Substitutions in a nanobody against a DUF1993 domain-containing protein

The target, a DUF1993 domain-containing protein from Erythrobacteraceae: MSFSLYEAIVPTMIQILQAGQGWIASAKSCGIAEEELAQTRLIEDMLPFSYQARSMITHSVGAIEGARKGSFSPDLEEAPTDLETMRLALGAAENTMRALSKGEVDSFIDGEMHFTFPAREIDIPFATEDFLLSFSQPNFFFHATTAYGILRMKGVKLGKTAFMGQLRTTLS

The starting nanobody: QVQLVESGGGLVQPGRSLRLSCAASGYPFDFDYMAWYRQAPGKQRELVASIIFGTITKYADSVKGRFTISRDNGKNTVYLQMNSLKPEDTAVYYCNVGFPGYWGQGTQVTVSS

Co-folded model of the target and the binder:
């Protein structure tokens, strides 16, 4: 069995997208003031929880969409501020990632894609696999960890196991 | 709240150097884009230099080899080292950071004998 681009990115993004739904369910059960949480920042120069959580989708599903069309741009849309809406969005993202075939994702190898922002004449070429591995994957984990950290800072009871989600062990 | 503080402009003789700086605060550090633009009287604002992802730079043809953009990795500060200044470099220089982009108030650079 060969290890490929699909195995390098997709199963782990699914794992963390699923875990994130659980973090939000825990926040809801704690009765956290949702508008306040949505605007809470880990520190003043970092974007708030709503942006951090939505960016898990941007850098998973959005990265795959970028690979398909050959370009990726900053996500300037307003993030959902309602926790149930965000939980459902993470669930939809998980389902989208689960629907990906290994064949399609592995077909991105040796392709080209561009990080773009035409209003600033930004156009940066990447090999598609290098975009996914060096830009998308680090961003995905940065934002997931930051979202989790904001929840912990606000007193949501989450341990390290809640962050990791379901590990893929060989135990039978 | 994003705030940009530009400094380092002034009046200098041709052939001299200036270093511009722009300190950004409240700027989200996601998608780390920083740039210098300039606008001479009666002309459109034009890109002078940009830096994205901390290391990828772009320069206007008119300044290549003379100007260097850089940033402090530990701070949200972008610099423009301007060497071998020419009268045609005279303009108001603006800092631009982030997406969709925030602008500073500008700093005047005047190159005249």
């Amino acid at each position: 069995m060969s290890f490929s681009l699909y195995e390098a990115i997709v199963p782990t993004m699914i794992q963390i997208l699923q875990a994130g739904q659980g973090w939000i369910a825990s926040a809801k059960s704690c009765g956290i003031a949702e508008e306040e949480l949505a605007q809470t920042r880990l520190i003043e120069d970092m974007l708030p929880f709503s942006y951090q959580a939505r960016s898990m989708i941007t850098h998973s599903v959005g990265a795959i969409e970028g690979a398909r069309k050959g370009s990726f741009s900053p996500d300037l849309e307003e993030a959902p501020t309602d926790l149930e809406t965000m939980r459902l969005a993470l669930g939809a993202a998980e389902n989208t990632m689960r629907a990906l075939s290994k064949g399609e994702v592995d077909s991105f190898i040796d392709g080209e894609m561009h990080f773009t922002f035409p209003a600033r004449e930004i156009d940066i070429p990447f090999a598609t696999e290098d975009f996914l591995l060096s830009f998308s994957q680090p961003n995905f984990f940065f934002h997931a960890t930051t979202a989790y950290g904001i929840l912990r800072m606000k007193g949501v009871k989450l341990g390290k196991t809640a962050f990791m989600g379901q590990l893929r062990t060989t135990l039978s | 709240q994003v705030q940009l503080v530009e400094s380092g402009g002034g009046l200098v003789q041709p052939g001299r150097s200036l270093r511009l700086s722009c300190a950004a605060s409240g700027y989200p550090f996601d998608f780390d884009y920083m740039a210098w633009y300039r606008q001479a009287p009666g002309k459109q604002r034009e890109l002078v230099a940009s830096i994205i992802f901390g290391t990828i730079t772009k320069y206007a043809d008119s300044v290549k080899g003379r100007f260097t953009i850089s940033r402090d990795n530990g701070k949200n500060t972008v610099y423009l080292q301007m060497n071998s200044l020419k009268p045609e470099d005279t303009a108001v220089y603006y800092c631009n950071v982030g997406f969709p982009g925030y602008w500073g108030q500008g700093t005047q650079v005047t190159v005249s004998s």

In the starting model, CDR1 reached the target's D45 to L47 loop and its helical residues Y51 and F135. CDR2 and CDR3 covered a hydrophobic patch formed by target strand residues F115, F117, I122 and I124, with target P74, R120 and E121 nearby. Numbering is sequential along each chain and follows no antibody scheme, and residues belong to the binder unless marked as the target's. All structures and outcomes here were computed, not measured.

Trial 1. I56W replaced a CDR2 isoleucine that rested on target I124. The calculation disfavored it, and the starting design remained the current lead. The tryptophan still touched only target I124, so its extra bulk apparently bought no new partner in this setting.

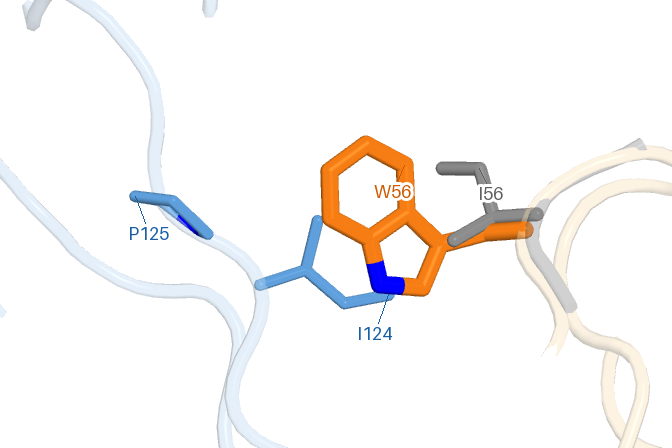
I56W beside target I124 and P125, with the old side chain in gray, the new one in orange and target residues in blue. These views use one predicted model apiece and draw its polar contacts as dashes; the text counts only contacts that most of the models share.

Trial 2. F29S removed a CDR1 ring that lay against target D45, M46 and F142. This was favored by the calculation and became the current lead. The serine only grazed target D45 and L47, so added contact cannot explain the gain. A small polar residue may sit more comfortably beside the acidic loop, or let CDR1 settle differently.

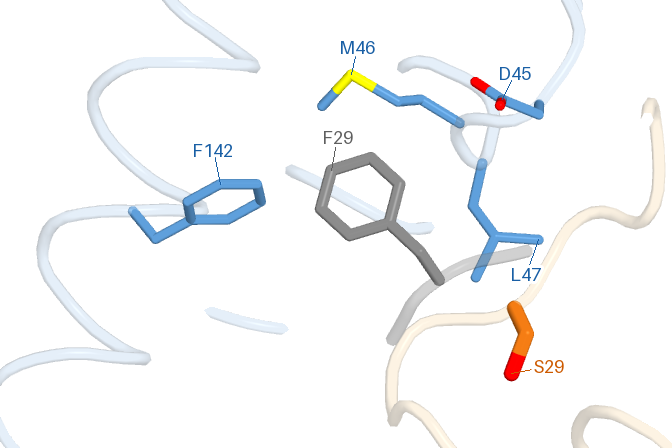
F29S with target D45, M46, L47 and F142.

Trial 3. D30Y, F31S and F99E came together. D30 had hydrogen-bonded to target Y51 and H143, F31 had touched target H59, P74 and F135, and F99 had met target P74, F117, R120 and I122. The set was strongly disfavored. Y30 found other partners, including target T58, H59 and the D75 backbone, but lost the aspartate's hydrogen bonds. S31 touched target F115, while E99 put a carboxylate against nonpolar target P74 and F117, probably at a cost in desolvation.

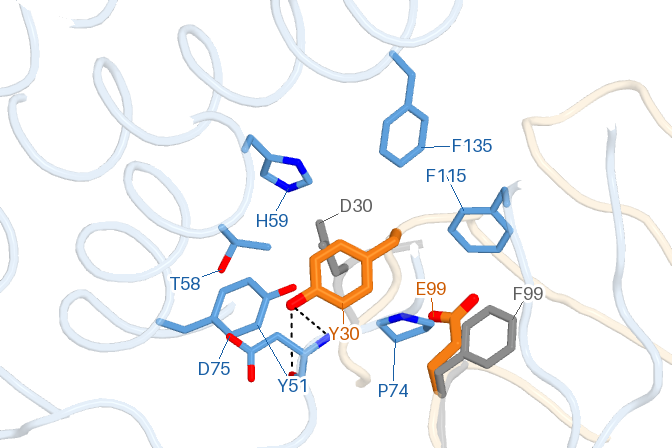
D30Y and F99E near target Y51, T58, H59, P74 and D75, with the old binder laid onto the new pose.

Trial 4. I52V shortened a CDR2 side chain lying on target I122 and I124, and N96Y replaced a CDR3 asparagine hydrogen-bonded to target R120. The calculation favored the pair, and both were carried forward. V52 kept the same partners, and Y96 lay against target R120. F31 gained target F115, while F99 lost target I122 and P100 lost its backbone hydrogen bond to target R120. Aromatic rings pair well with arginine, a plausible source of the gain, but neither substitution was tried alone.

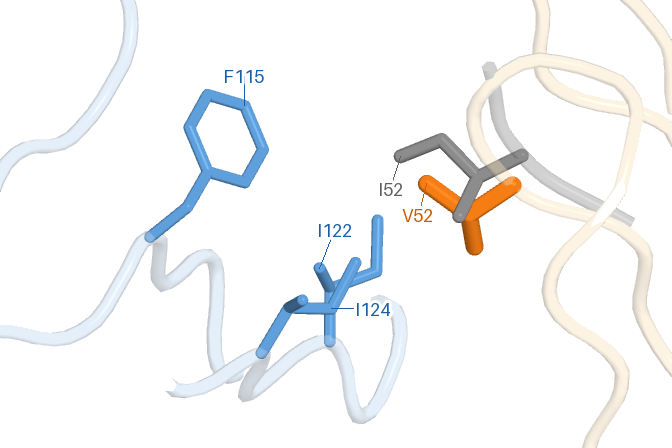
I52V with target F115, I122 and I124.

Trial 5. I56W was tried on the new lead, where the isoleucine still contacted target I124. It was disfavored by the calculation. The indole now reached target I122 as well, but K58 lost its salt bridge and backbone hydrogen bond to target E121, keeping only a packing contact. The wider nonpolar coverage may not have repaid that loss.

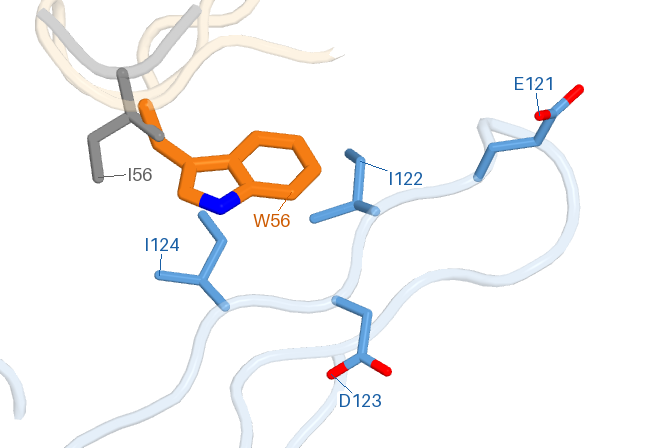
I56W alongside target E121, I122, D123 and I124.

Trial 6. G26N added a side chain to a CDR1 glycine that only brushed target E44 and D45. The calculation was essentially indifferent, and the current lead kept its glycine. The asparagine did contact target D45, but an exposed contact at the rim was probably worth little.

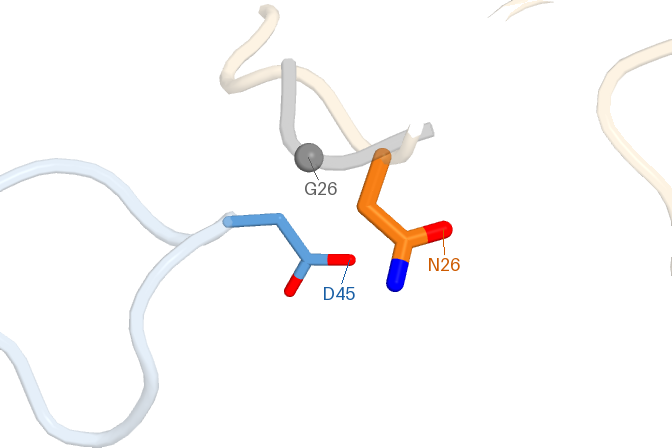
G26N next to target D45.

Trial 7. D30E lengthened the aspartate hydrogen-bonded to target Y51, while I56W replaced the isoleucine on target I124. The combination was disfavored. E30 still touched target Y51 but without the hydrogen bond, suggesting that the carboxylate's reach mattered. W56 covered target I122 and I124, and K58 again lost its polar bonds to target E121. Either loss could have outweighed a new hydrogen bond from Y96 to target R120.

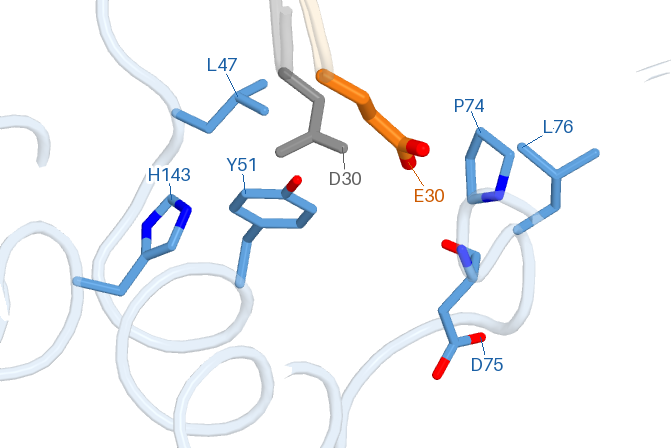
D30E among target L47, Y51, P74, D75, L76 and H143.

Trial 8. P28Y replaced the CDR1 proline that sat against target L47. The calculation strongly disfavored this single substitution. The tyrosine touched the same leucine, and the binder's own framework L47 lost contact with target E121. That hardly explains so large an effect. Perhaps the proline held CDR1 in a useful shape.

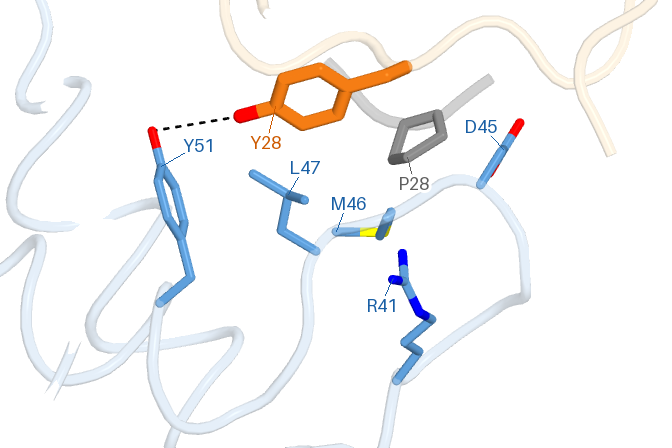
P28Y with target R41, D45, M46, L47 and Y51.

Trial 9. Y33H, I56W and F99I changed all three CDRs. Y33 had contacted target R120 and I122, I56 target I124, and F99 target P74, L76 and F117. Favored by the calculation, the trio became the current lead. H33 kept the tyrosine's partners, I99 exchanged target L76 for I122, and W56 stretched across target I122, D123 and I124, although K58 again gave up its polar bonds to target E121. Since I56W alone had been disfavored, its companions may have helped it fit or simply outweighed its cost.

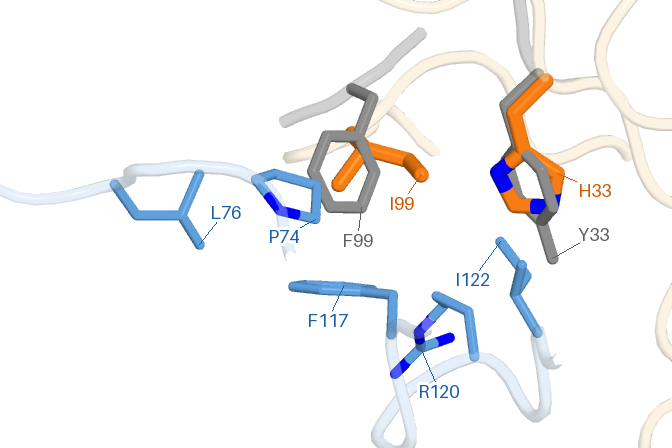
F99I and Y33H with target P74, L76, F117, R120 and I122.

Trial 10. H33L replaced the histidine touching target R120 and I122, and Y96N removed the ring lying on target R120. The calculation disfavored the result. L33 kept the same partners, and N96 and the backbones of G98 and P100 all hydrogen-bonded to target R120, while W56 lost target D123. The added hydrogen bonds did not rescue the design, possibly because rings suited this arginine's surroundings better.

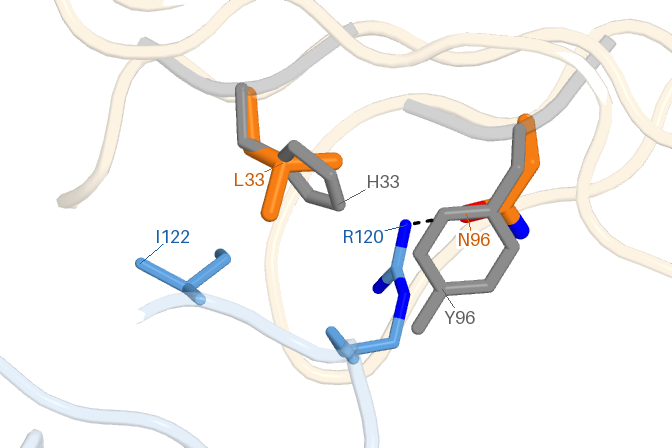
H33L and Y96N beside target R120 and I122.

Trial 11. G26K, P28G and P100F were combined. G26 had been at the edge of contact with target D45, P28 had rested on that aspartate, and P100 had rested on target L76. The variant was strongly disfavored, and no reliable pose emerged, leaving no contacts to interpret. Removing prolines from both CDR1 and CDR3 may have loosened the loops.

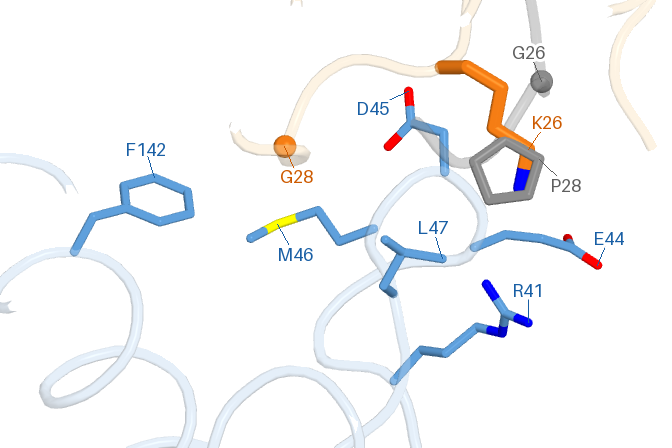
P28G and G26K near target R41, E44, D45, M46 and L47, with the variant laid onto the earlier design's pose.

Trial 12. P28L changed the proline on target D45, and V52T the valine on target I122 and I124. The calculation strongly disfavored them. L28 scarcely reached target D45, T52 kept only target I124, and H33 lost target R120, despite some new contacts elsewhere. Both the missing proline and a hydroxyl brought to a hydrophobic patch were plausible liabilities.

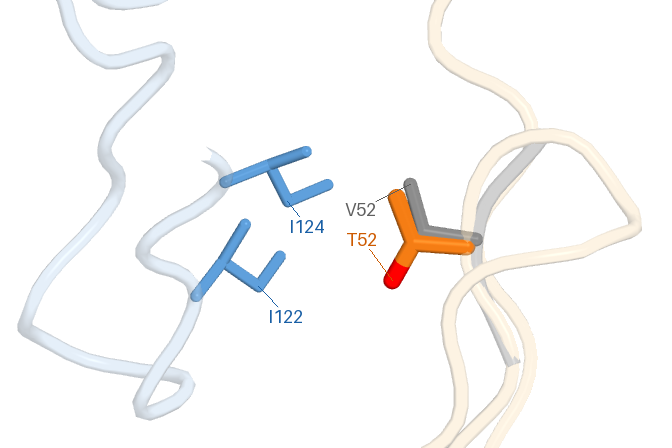
V52T with target I122 and I124.

Trial 13. D30K reversed the charge of the residue hydrogen-bonded to target Y51 and H143. It was strongly disfavored by the calculation. The lysine made only glancing contact with target Y51, D75 and H143, and Y96 replaced framework Y37 as the hydrogen-bond partner of target R120. As a lone substitution, this was the clearest sign that the site probably prefers a short hydrogen-bond acceptor.

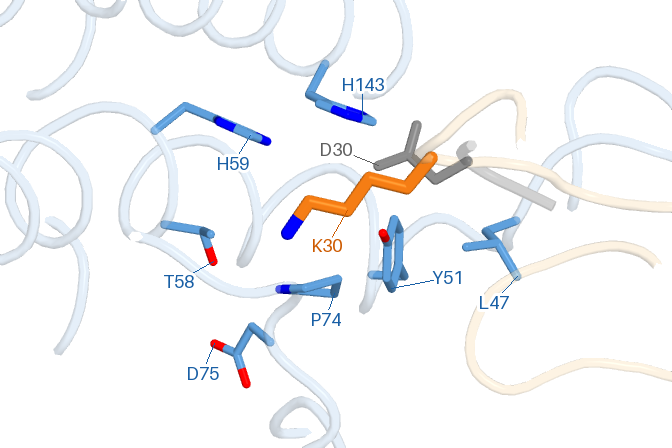
D30K among target Y51, H59, P74, D75 and H143.

Trial 14. F53H altered the CDR2 ring seated on target F115, I124 and F135, and Y96S removed the ring on target R120. The calculation strongly disfavored the pair and could not place the nanobody with confidence. Histidine was probably too polar for that hydrophobic seat, and serine may have been too small to cover the arginine, but their effects could not be separated.

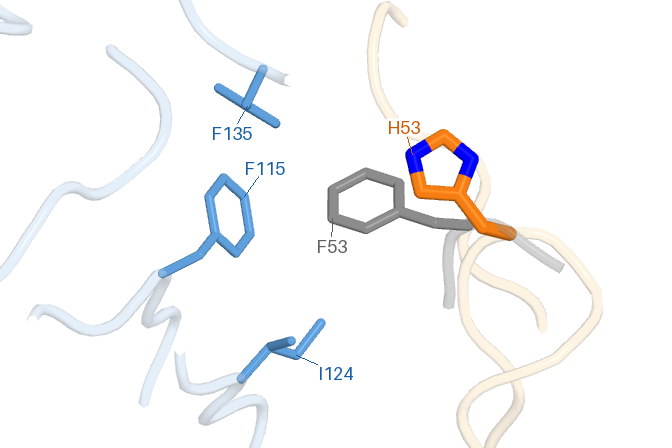
F53H with target F115, I124 and F135.

Trial 15. G26E, F53M and Y96R changed the glycine skimming target D45, the phenylalanine on target F115, I124 and F135, and the tyrosine on target R120. This set was strongly disfavored and gave no trustworthy pose. In the lead's geometry, E26 and R96 would each approach a like charge, and methionine would lack the flat face of phenylalanine. Any of these might have contributed.

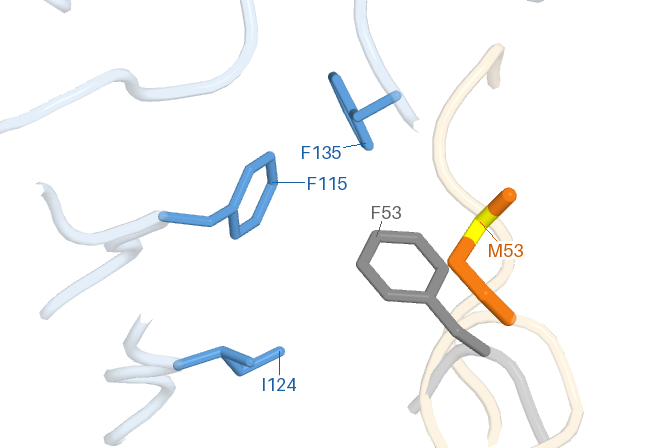
F53M with target F115, I124 and F135.

Trial 16. P28G, F53M and Y96P replaced the proline touching target D45, the ring on target F115, I124 and F135, and the ring against target R120. The calculation strongly disfavored them, and the binding mode was left uncertain. Besides removing aromatic surface, the substitutions could have made CDR1 more flexible and distorted the backbone at the base of CDR3.

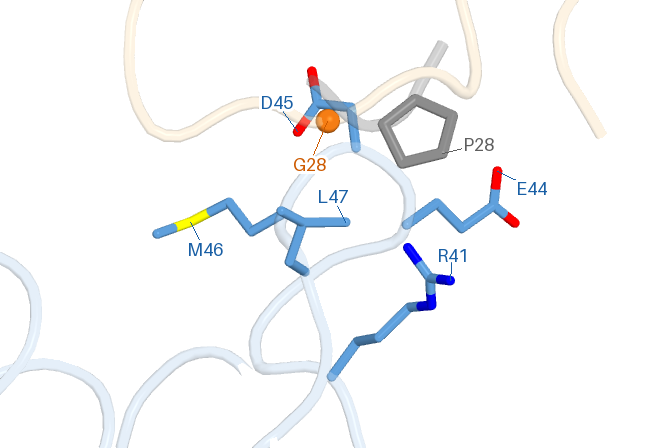
P28G near target R41, E44, D45, M46 and L47.

Trial 17. F31Y, H33R and I99K were introduced together. F31 had contacted target P74 and F115, H33 target R120 and I122, and I99 target P74, F117 and I122. The variant was strongly disfavored, with no dependable model of the complex. Judging from the lead, R33 would face a positive target residue, K99 would bring charge onto a nonpolar surface, and Y31 might bury a hydroxyl.

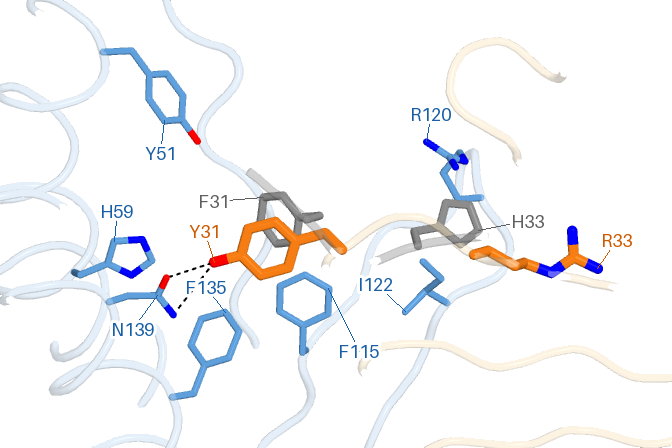
F31Y and H33R with target Y51, H59, F115, R120, I122 and F135.

Trial 18. H33P replaced the histidine on target R120 and I122, and F53R the phenylalanine on target F115, I124 and F135. The calculation strongly disfavored the pair. The nanobody took a different pose, with P33 faintly touching target A92 and T96 and R53 against the like-charged target R68. A charge at the hydrophobic seat, a proline in CDR1, or both probably made the original pose untenable.

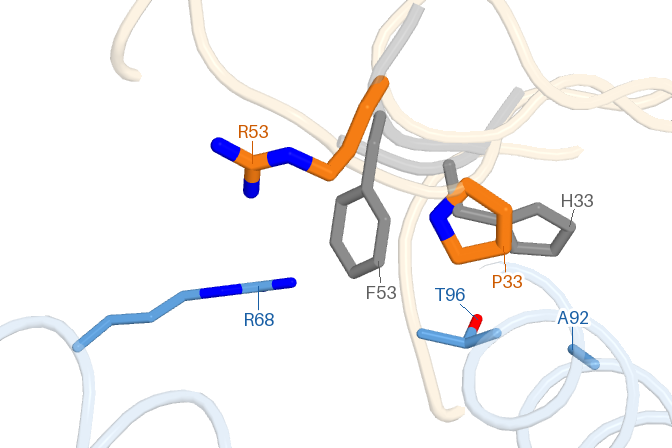
F53R and H33P with target R68, A92 and T96, the old binder being laid onto the new pose.

The best design overall was the lead from trial 9, carrying F29S, Y33H, I52V, I56W, N96Y and F99I. The calculation strongly favored it over the start, and its interface was predicted with confidence.

Its sequence: QVQLVESGGGLVQPGRSLRLSCAASGYPSDFDHMAWYRQAPGKQRELVASIVFGTWTKYADSVKGRFTISRDNGKNTVYLQMNSLKPEDTAVYYCYVGIPGYWGQGTQVTVSS

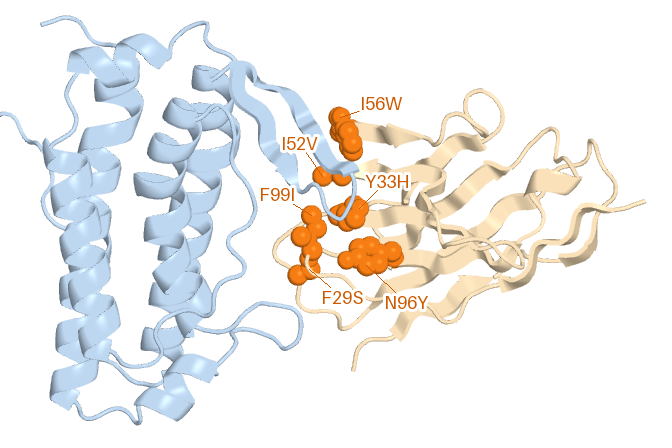
The whole final complex, with the target in pale blue, the binder in pale orange and the side chains that differ from the start as orange spheres.

The predictions favored a binder that covered the target's hydrophobic strands with nonpolar side chains. F53 sat on target F115, I124 and F135, V52 and W56 on target I122 and I124, F31 on target P74 and F115, and I99 on target P74, F117 and I122. Size alone was no guide, since tryptophan at 56 was favored only together with H33 and I99. Around target R120, the preferred arrangement used rings at 33 and 96, with a hydrogen bond from framework Y37. Most of these preferences came from combined substitutions, so they are less certain position by position.

Single substitutions gave firmer evidence in CDR1, where the predictions favored proline at 28, a small serine over phenylalanine at 29, and aspartate at 30 to hydrogen-bond with target Y51 and H143. Position 26 tolerated asparagine without benefit. For predicted binding, the changes to avoid were replacing P28, lengthening D30 or reversing its charge, putting polar or charged groups on the hydrophobic patch, and bringing positive charge up against target R120.